Researcher: The target is a DUF1292 domain-containing protein: MATVMNITEINIITVDKSDDVWLIEGEITFEEELLTTFQANYNSITGEFEELDIETDPKDYDEDDLKEMILKAVENYE

The starting nanobody, numbered sequentially rather than by antibody convention, is: QVQLQESGGGLVQAGGSLRLSCTTSGFLLRLDYISWFRQAPGEEREFVGAIRVGDGTTDYADSVEGRFTISRDNAKNTFYLQMNSLKTEDTAVYYCARAFARRGRRVRLSQVRVWGQGTQVTVSS

Folding the sequences together gives this model.
Amino acid sequence: MATVMNITEINIITVDKSDDVWLIEGEITFEEELLTTFQANYNSITGEFEELDIETDPKDYDEDDLKEMILKAVENYE
Amino acid sequence: QVQLQESGGGLVQAGGSLRLSCTTSGFLLRLDYISWFRQAPGEEREFVGAIRVGDGTTDYADSVEGRFTISRDNAKNTFYLQMNSLKTEDTAVYYCARAFARRGRRVRLSQVRVWGQGTQVTVSS
């Protein structure tokens, strides 16, 4: 039985909003204290992530939840 | 955090060739760029070229297009800048840089996260 890995925290390191595509770097904490870094290109016009890369990707998580949590963290970062 | 160290600079006659190396330590992510910038005395650093870590896509400044080539070794820890048909105006300190930029856009100076120490290239006439 496969389990979905929970995302417990998003920490934003930098956000560059100088263009319509935002360049986001940060850290993701998954359950059991797995901490990794990510980079993302978010298109603020279309509302879609163009690219999202995770250094040590556990792969068993809800990607839509991750994207929503990243955007919420960006909103709070500012 | 990644660290960068350039090597291979020196004195070369116009029309000659030189290969610079950028040795990386630490992790590079697929969306990272390794970029070369250069700075002549009294000028600001200018973009020379970049390679995207994840797919090897390259971009070059108009002034070096066709003469300079960026590549990566098989071990993926060293990047090269091959400089051919050198001109006296190529004289500068060359910097290797790690940057994070949108695909399809040129790496801007403000997007550099990590700089190397620089290596001098002098092209004599």
């Amino acid at each position: 039985m496969a389990t979905v890995m929970n995302i417990t925290e998003i920490n934003i390191i930098t956000v560059d909003k100088s263009d319509d595509v935002w360049l986001i770097e940060g850290e993701i904490t998954f359950e059991e204290e797995l901490l990794t870094t990510f980079q993302a290109n978010y298109n603020s016009i279309t509302g879609e992530f163009e690219e999202l890369d995770i250094e040590t990707d556990p792969k068993d998580y809800d990607e839509d939840d991750l994207k929503e949590m990243i955007l919420k963290a960006v909103e709070n970062y500012e | 955090q990644v660290q960068l160290q350039e090597s291979g600079g020196g004195l070369v006659q116009a029309g000659g060739s030189l290969r610079l190396s950028c040795t990386t330590s630490g992790f590079l992510l697929r969306l990272d760029y390794i970029s070369w910038f250069r700075q002549a005395p009294g000028e600001e650093r200018e973009f020379v070229g970049a390679i995207r870590v994840g797919d090897g896509t390259t971009d070059y400044a108009d002034s070096v297009e066709g003469r300079f080539t960026i590549s990566r070794d098989n071990a993926k820890n060293t990047f090269y800048l091959q400089m051919n048909s050198l001109k006296t105006e190529d004289t500068a300190v060359y910097y290797c840089a790690r940057a994070f930029a949108r695909r399809g856009r040129r790496v801007r100076l403000s997007q550099v996260r990590v700089w190397g120490q620089g290596t001098q290239v002098t092209v004599s006439s």

Modeller: Every structure and binding effect here is computed, not measured.

Researcher: The first step changes binder Leu31 to Val and Arg105 to Lys. Does predicted binding improve on the start?

Modeller: No, it declines. Leu31 in CDR1 rests against target Gln39, Glu51 and Asp53, while Arg105 in CDR3 forms a salt bridge with target Asp19. Both replacements keep the chemistry but shorten the reach, which may matter. The variant has no reliable pose, and the start remains the working design.

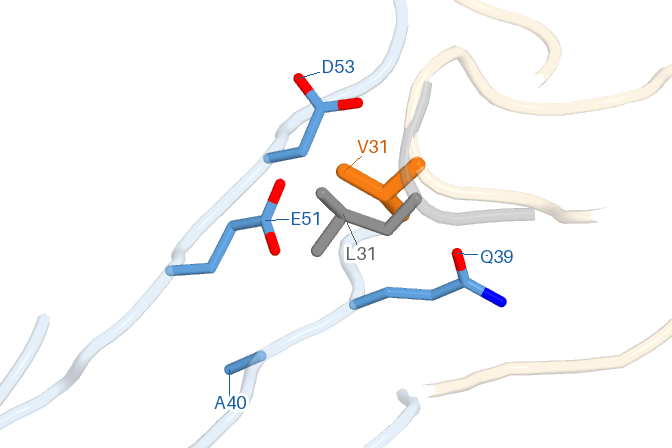
Binder Leu31 to Val, with the old side chain gray, the new one orange, and target Gln39, Glu51 and Asp53 blue. Here and below, any dashes link polar atoms that lie close in one sampled model; the text follows the consensus of the predictions, so the two can differ.

Researcher: What would you expect from binder Leu31 to Arg with Leu109 to Glu?

Modeller: Probably weaker binding. Leu109 in CDR3 has no steady contact with the target, so suspicion falls on losing Leu31's packing. The new contacts are uncertain, though, and this pair cannot separate the effects.

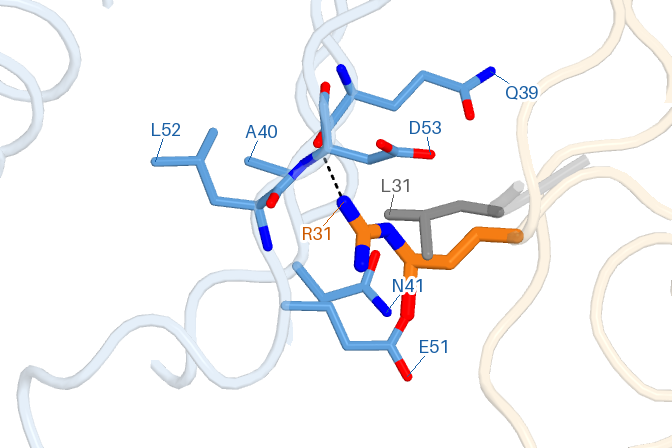
Binder Leu31 to Arg, with target Gln39, Asn41, Glu51 and Asp53.

Researcher: True or false: Leu31 to Arg alone costs the binder some predicted binding.

Modeller: True, binding is predicted to fall. Arginine might seem a natural partner for target Glu51 and Asp53, yet no dependable pose emerges. I infer that a long, charged side chain fits poorly where leucine sits, despite the nearby acids.

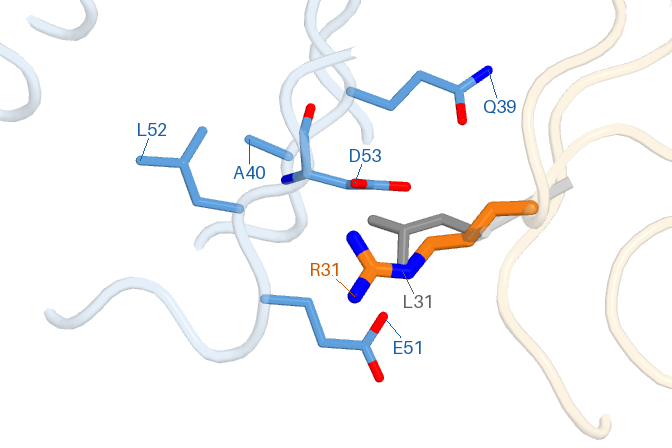
Binder Leu31 to Arg, with target Gln39, Glu51 and Asp53.

Researcher: Does the binder lose predicted affinity with Asp32 to His?

Modeller: Yes, it does. Asp32 in CDR1 lies near the like charge of target Glu25, but also hydrogen-bonds to target Gln39. Histidine cannot be placed with confidence; perhaps that bond is worth more than relief from the repulsion.

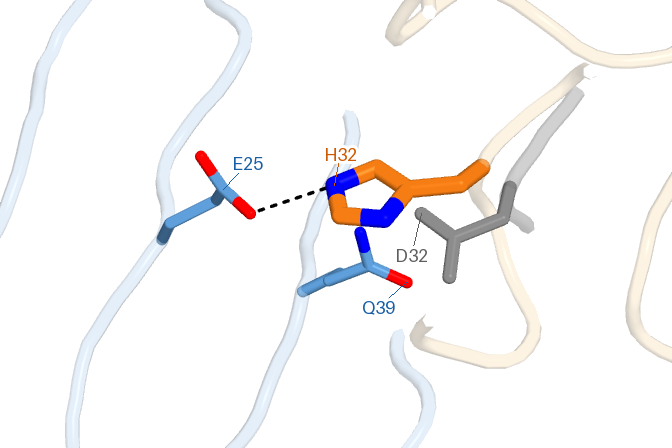
Binder Asp32 to His, with target Glu25 and Gln39.

Researcher: Does binder Leu31 to Asn with Phe100 to Tyr improve on the working design?

Modeller: No, predicted binding is on a par. Asn31 trades leucine's packing for a hydrogen bond to target Glu51. In CDR3, Tyr100 keeps phenylalanine's contacts with target Leu23, Ile24, Glu25 and Gln39, adding hydrogen bonds to Asn41 and the Ala40 backbone. Binder Leu29 also gains target Phe38 and Asp53. The new bonds may only repay the cost of taking polar groups out of water, and neither replacement is kept.

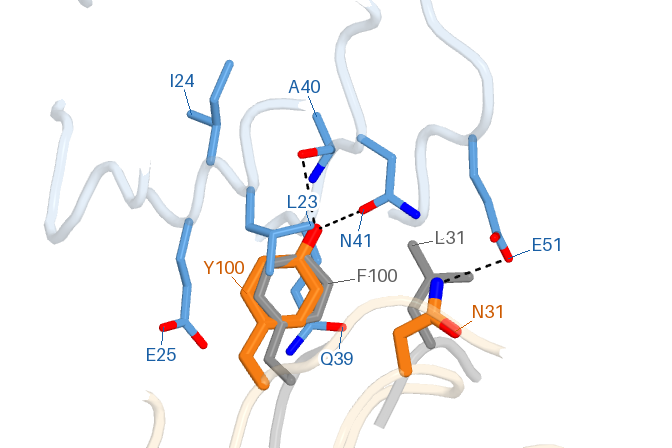
Binder Phe100 to Tyr and Leu31 to Asn, with target Leu23, Ala40, Asn41 and Glu51.

Researcher: What should binder Leu31 to Lys with Arg113 to Lys do to binding?

Modeller: It is predicted to weaken greatly, leaving no trustworthy pose. Another long cation replaces Leu31, and the CDR3 arginine that pairs with target Glu25 changes too. Lysine keeps arginine's charge but lacks its broad hydrogen-bonding tip, so either replacement could contribute.

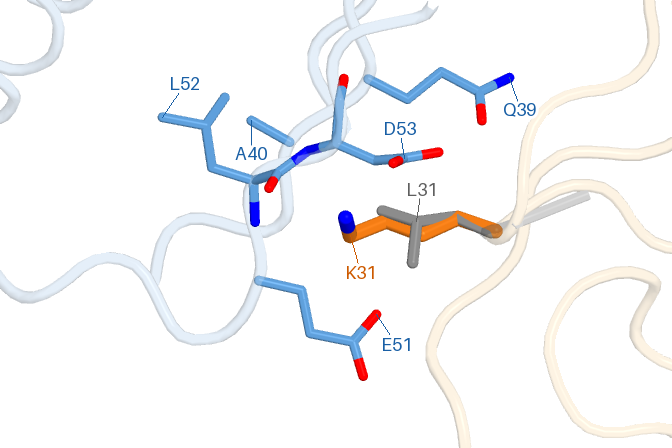
Binder Leu31 to Lys, with target Gln39, Glu51 and Asp53.

Researcher: True or false: Gln111 to Leu costs the binder some binding.

Modeller: True, according to the prediction. Gln111 in CDR3 only grazes target Asp16 and Leu23, and leucine's placement is unresolved. Such light contacts do not explain the loss.

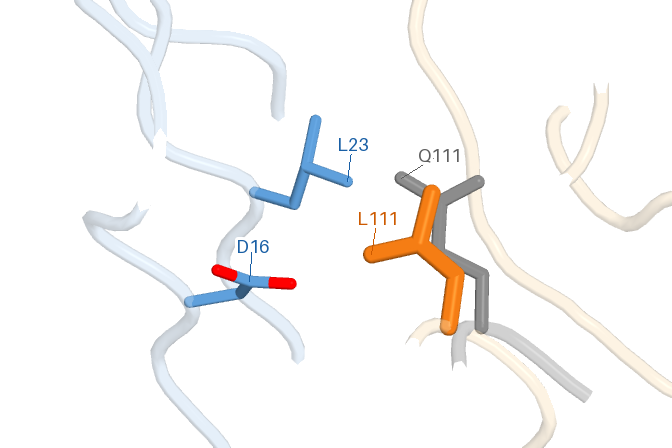
Binder Gln111 to Leu, with target Asp16 and Leu23.

Researcher: Does the binder lose affinity with Ala101 to Pro and Arg102 to Leu?

Modeller: Yes, modelled affinity drops. Ala101 just brushes target Leu23 and Asn41, whereas Arg102 forms salt bridges with target Asp19 and Glu50 and leans on Val21. Leucine removes that charge, and proline restricts the CDR3 backbone. Either might hurt, but there is no settled pose to inspect.

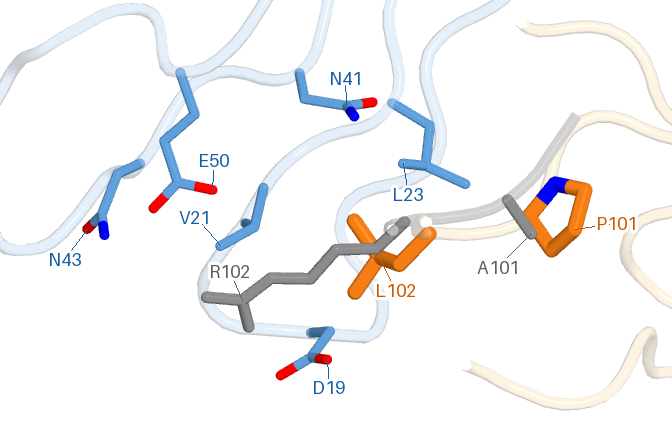
Binder Arg102 to Leu and Ala101 to Pro, with target Asp19, Val21, Asn41 and Glu50.

Researcher: Is binding better than the working design's with binder Arg98 to Ala and Ala101 to Val?

Modeller: No, it is predicted to be far worse. Alanine cannot make Arg98's salt bridge to target Glu25, and valine may crowd CDR3 near target Leu23. With the pose uncertain and the replacements paired, neither takes the blame alone.

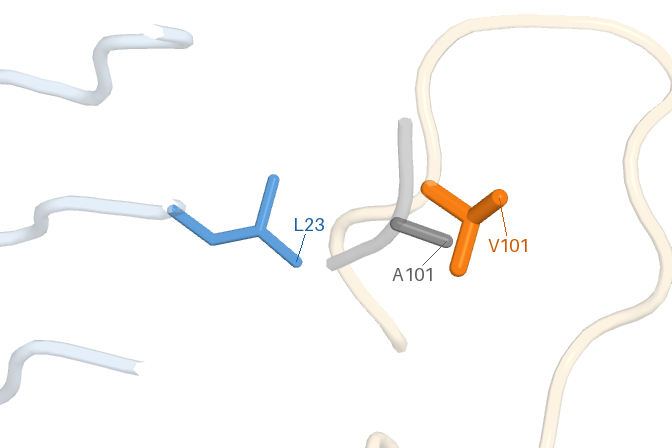
Binder Ala101 to Val, laid onto the earlier design's pose beside target Leu23.

Researcher: What would you expect binder Leu29 to Ile to do?

Modeller: Probably weaken binding. Leu29 in CDR1 lies against target Gln39 and Glu55. Isoleucine is the same size but branches nearer the backbone, so shape seems to matter here, although its own contacts cannot be assigned.

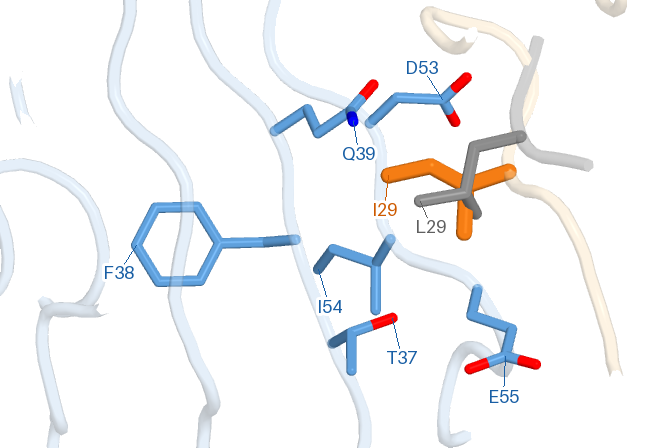
Binder Leu29 to Ile, with target Phe38, Gln39 and Glu55.

Researcher: True or false: Arg98 to Asn with Phe100 to Trp costs the binder some binding.

Modeller: False; predicted binding is retained. Asn98 gives up the bridge to target Glu25, and Trp100 now meets target Asp16 and Leu23. Binder Leu31 gains a backbone hydrogen bond to target Gln39, and binder Arg103 settles against target Glu51. Meanwhile, binder Phe27 and Leu29 leave target Glu55, and binder Arg30 loses its backbone bond to target Asp53. Gains and losses seem to cancel, and the working design stays.

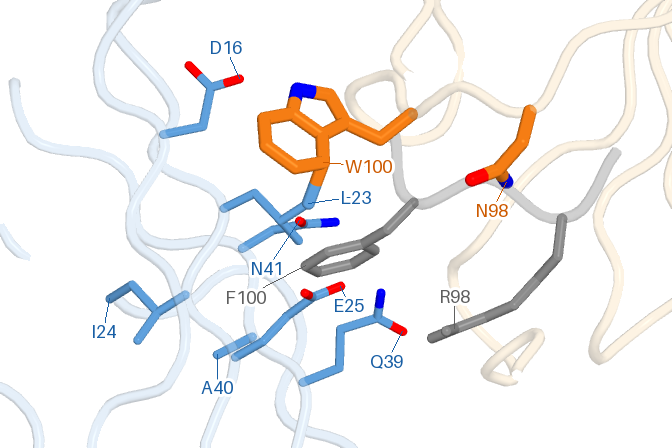
Binder Phe100 to Trp and Arg98 to Asn, with target Asp16, Leu23 and Glu25.

Researcher: Does the binder lose affinity with Arg103 to Leu?

Modeller: No, computed affinity is preserved. The salt bridge to target Glu51 gives way to faint contact with Asn41 and Glu51, while binder Arg108 takes over from Arg102 in pairing with target Asp19. Arg103's bridge looks dispensable, but leucine offers no advantage and is not kept.

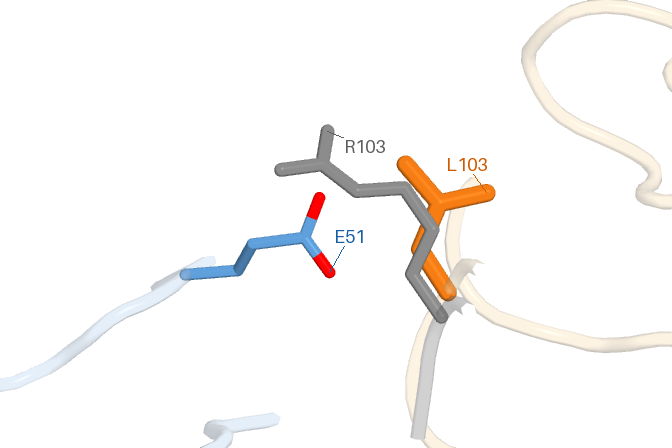
Binder Arg103 to Leu, with target Glu51.

Researcher: Does binder Asp32 to Leu with Phe100 to Tyr improve on the working design?

Modeller: No, predicted binding declines, and the pose is unclear. Tyr100 is tolerated alongside Asn31, so the likelier cause is leucine's inability to make Asp32's hydrogen bond to target Gln39. This step does not isolate it, however.

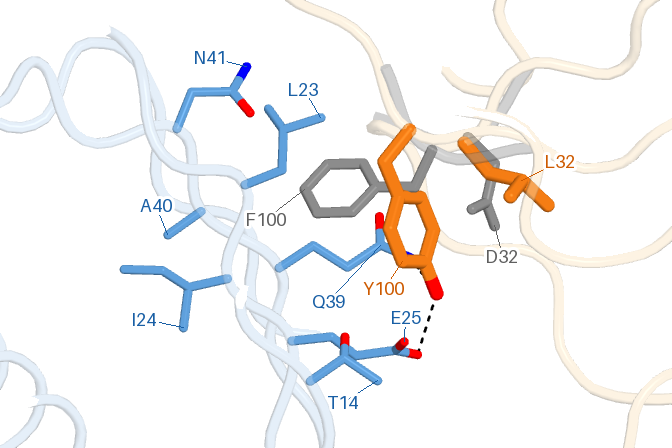
Binder Phe100 to Tyr and Asp32 to Leu, with target Leu23, Glu25 and Gln39.

Researcher: What effect, if any, would you expect from binder Leu29 to Phe?

Modeller: Stronger binding is predicted. The ring keeps target Gln39 and Glu55 and extends to Thr37, Phe38, Asp53 and Ile54, while binder Leu31 picks up target Ala40. A broad, flat side chain seems to cover these strands better than leucine. This becomes the working design.

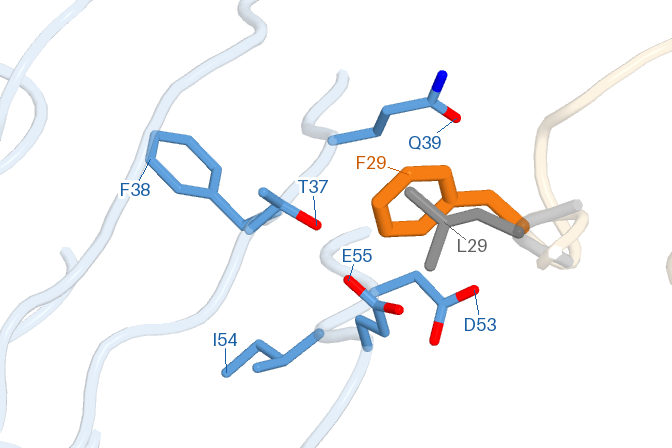
Binder Leu29 to Phe, with target Thr37, Phe38, Gln39, Asp53, Ile54 and Glu55.

Researcher: True or false: Phe100 to Val with Arg103 to His costs this binder some binding.

Modeller: True, and the predicted loss is large. Phe100 spans target Leu23, Ile24, Glu25 and Gln39, and Arg103 pairs with target Glu51. Since leucine is tolerated at 103, I suspect valine's branched shape suits the loop poorly. The variant has no credible pose, and histidine may contribute.

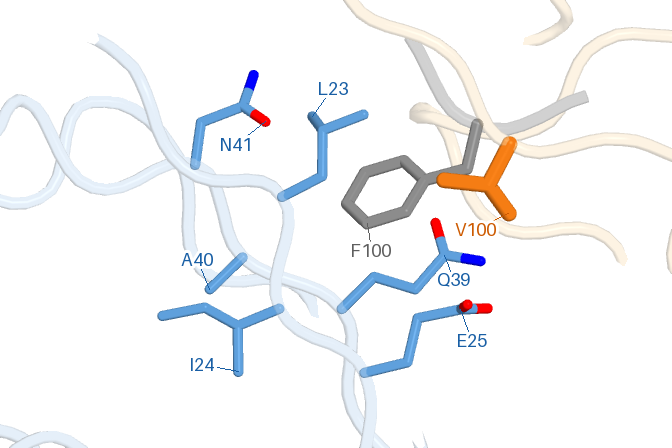
Binder Phe100 to Val, with target Leu23, Ile24, Glu25 and Gln39.

Researcher: Does the binder lose affinity with Phe27 to His?

Modeller: No, predicted affinity holds. Either ring in this CDR1 position rests on target Glu55, suggesting that phenylalanine is not essential. Binder Arg102 trades packing against target Val21 for a salt bridge to Asp16 and hydrogen bonds to the backbones of both, while binder Arg30 loses its bridge to target Asp53. The working design keeps Phe27.

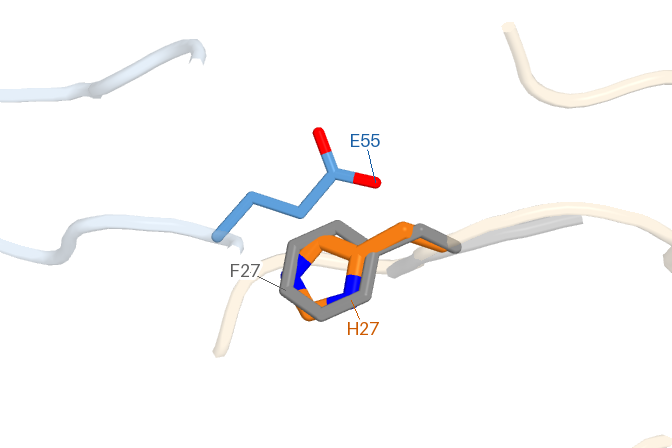
Binder Phe27 to His, with target Glu55.

Researcher: Compared with the working design, does binder Leu31 to Asn with Phe100 to Pro improve binding?

Modeller: Yes, predicted binding improves, and both are carried forward. Asn31 gives up leucine's wider packing but stays against target Glu51 and hydrogen-bonds to Asn41. Pro100 only skims target Leu23, Glu25 and Gln39, yet the backbone of binder Ala101 now bonds to target Asn41 too. Binder Arg98 regains its bridge to target Glu25, binder Asp32 is again near that acid, and binder Arg102 loses its bridge to target Asp19. Proline may hold CDR3 in a useful shape, but the credit belongs to the pair.

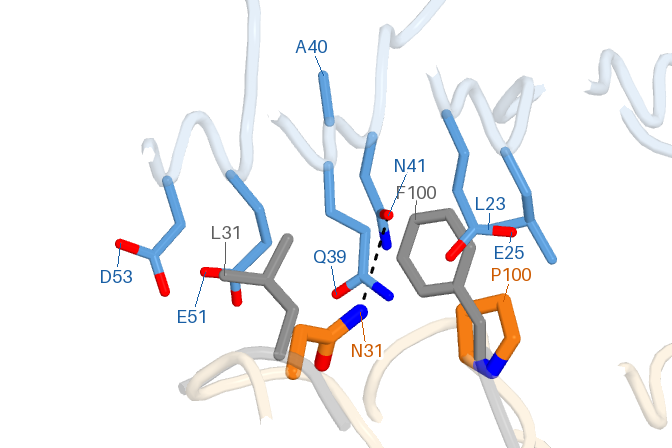
Binder Leu31 to Asn and Phe100 to Pro, with target Leu23, Glu25, Asn41 and Glu51.

Researcher: What would you expect from binder Asp32 to Gln with Pro100 to Val?

Modeller: Much weaker predicted binding, with no well-defined pose. Glutamine is longer and may miss Asp32's hydrogen bond to target Gln39. Pro100 has little contact to lose, so any harm from valine may come through loop shape. The effects cannot be separated.

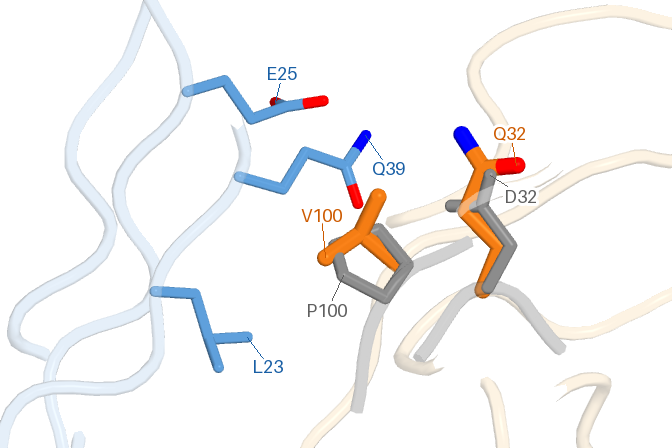
Binder Pro100 to Val and Asp32 to Gln, with target Leu23, Glu25 and Gln39.

Researcher: True or false: Arg52 to Glu costs the binder some binding.

Modeller: True, computed binding falls sharply. Arg52 in CDR2 forms a salt bridge with target Glu51, whereas glutamate finds no lasting contact, plausibly because the acids repel. Binder Phe29 also loses its packing against target Glu55, as does binder Arg30 against target Asp53.

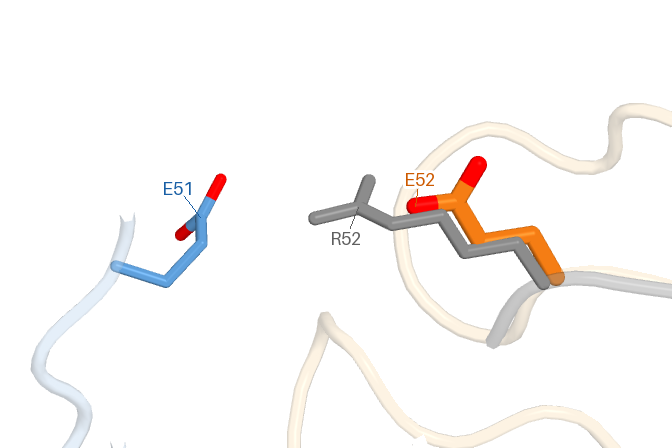
Binder Arg52 to Glu, with target Glu51.

Researcher: Which design is best overall?

Modeller: The one carrying Leu29 to Phe, Leu31 to Asn and Phe100 to Pro. It is predicted to bind far better than the start, with moderate confidence in its interface.

Its sequence is: QVQLQESGGGLVQAGGSLRLSCTTSGFLFRNDYISWFRQAPGEEREFVGAIRVGDGTTDYADSVEGRFTISRDNAKNTFYLQMNSLKTEDTAVYYCARAPARRGRRVRLSQVRVWGQGTQVTVSS

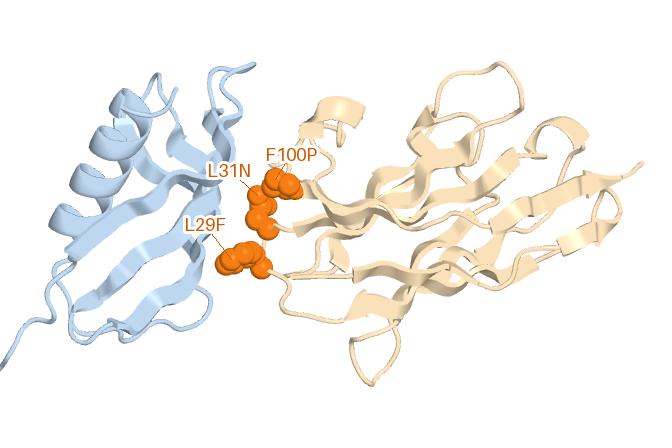
The whole final complex, with the target pale blue, the binder pale orange and the side chains that differ from the start as orange spheres.

Researcher: What does this target want from a binder?

Modeller: The predictions favor an aromatic ring at binder position 29, covering target Thr37 through Gln39 and Asp53 through Glu55. They favor Asn31 together with Pro100, a pairing in which binder Asn31 and the Ala101 backbone both hydrogen-bond to target Asn41. They also favor keeping binder Asp32, bonded to target Gln39, despite the nearby like charge.

Around these, binder arginines meet the target's acids: Arg52 with Glu51, Arg30 with Asp53, Arg98 and Arg113 with Glu25, Arg102 with Asp16, and Arg105 with Asp19. Binder positions 27 and 103 appear more forgiving.

In the binder, the predictions argue against an acid at 52, isoleucine at 29, arginine at 31, histidine at 32 and leucine at 111. Lysine or valine at 31 and valine at 100 also look unfavorable, though that evidence comes only from paired replacements.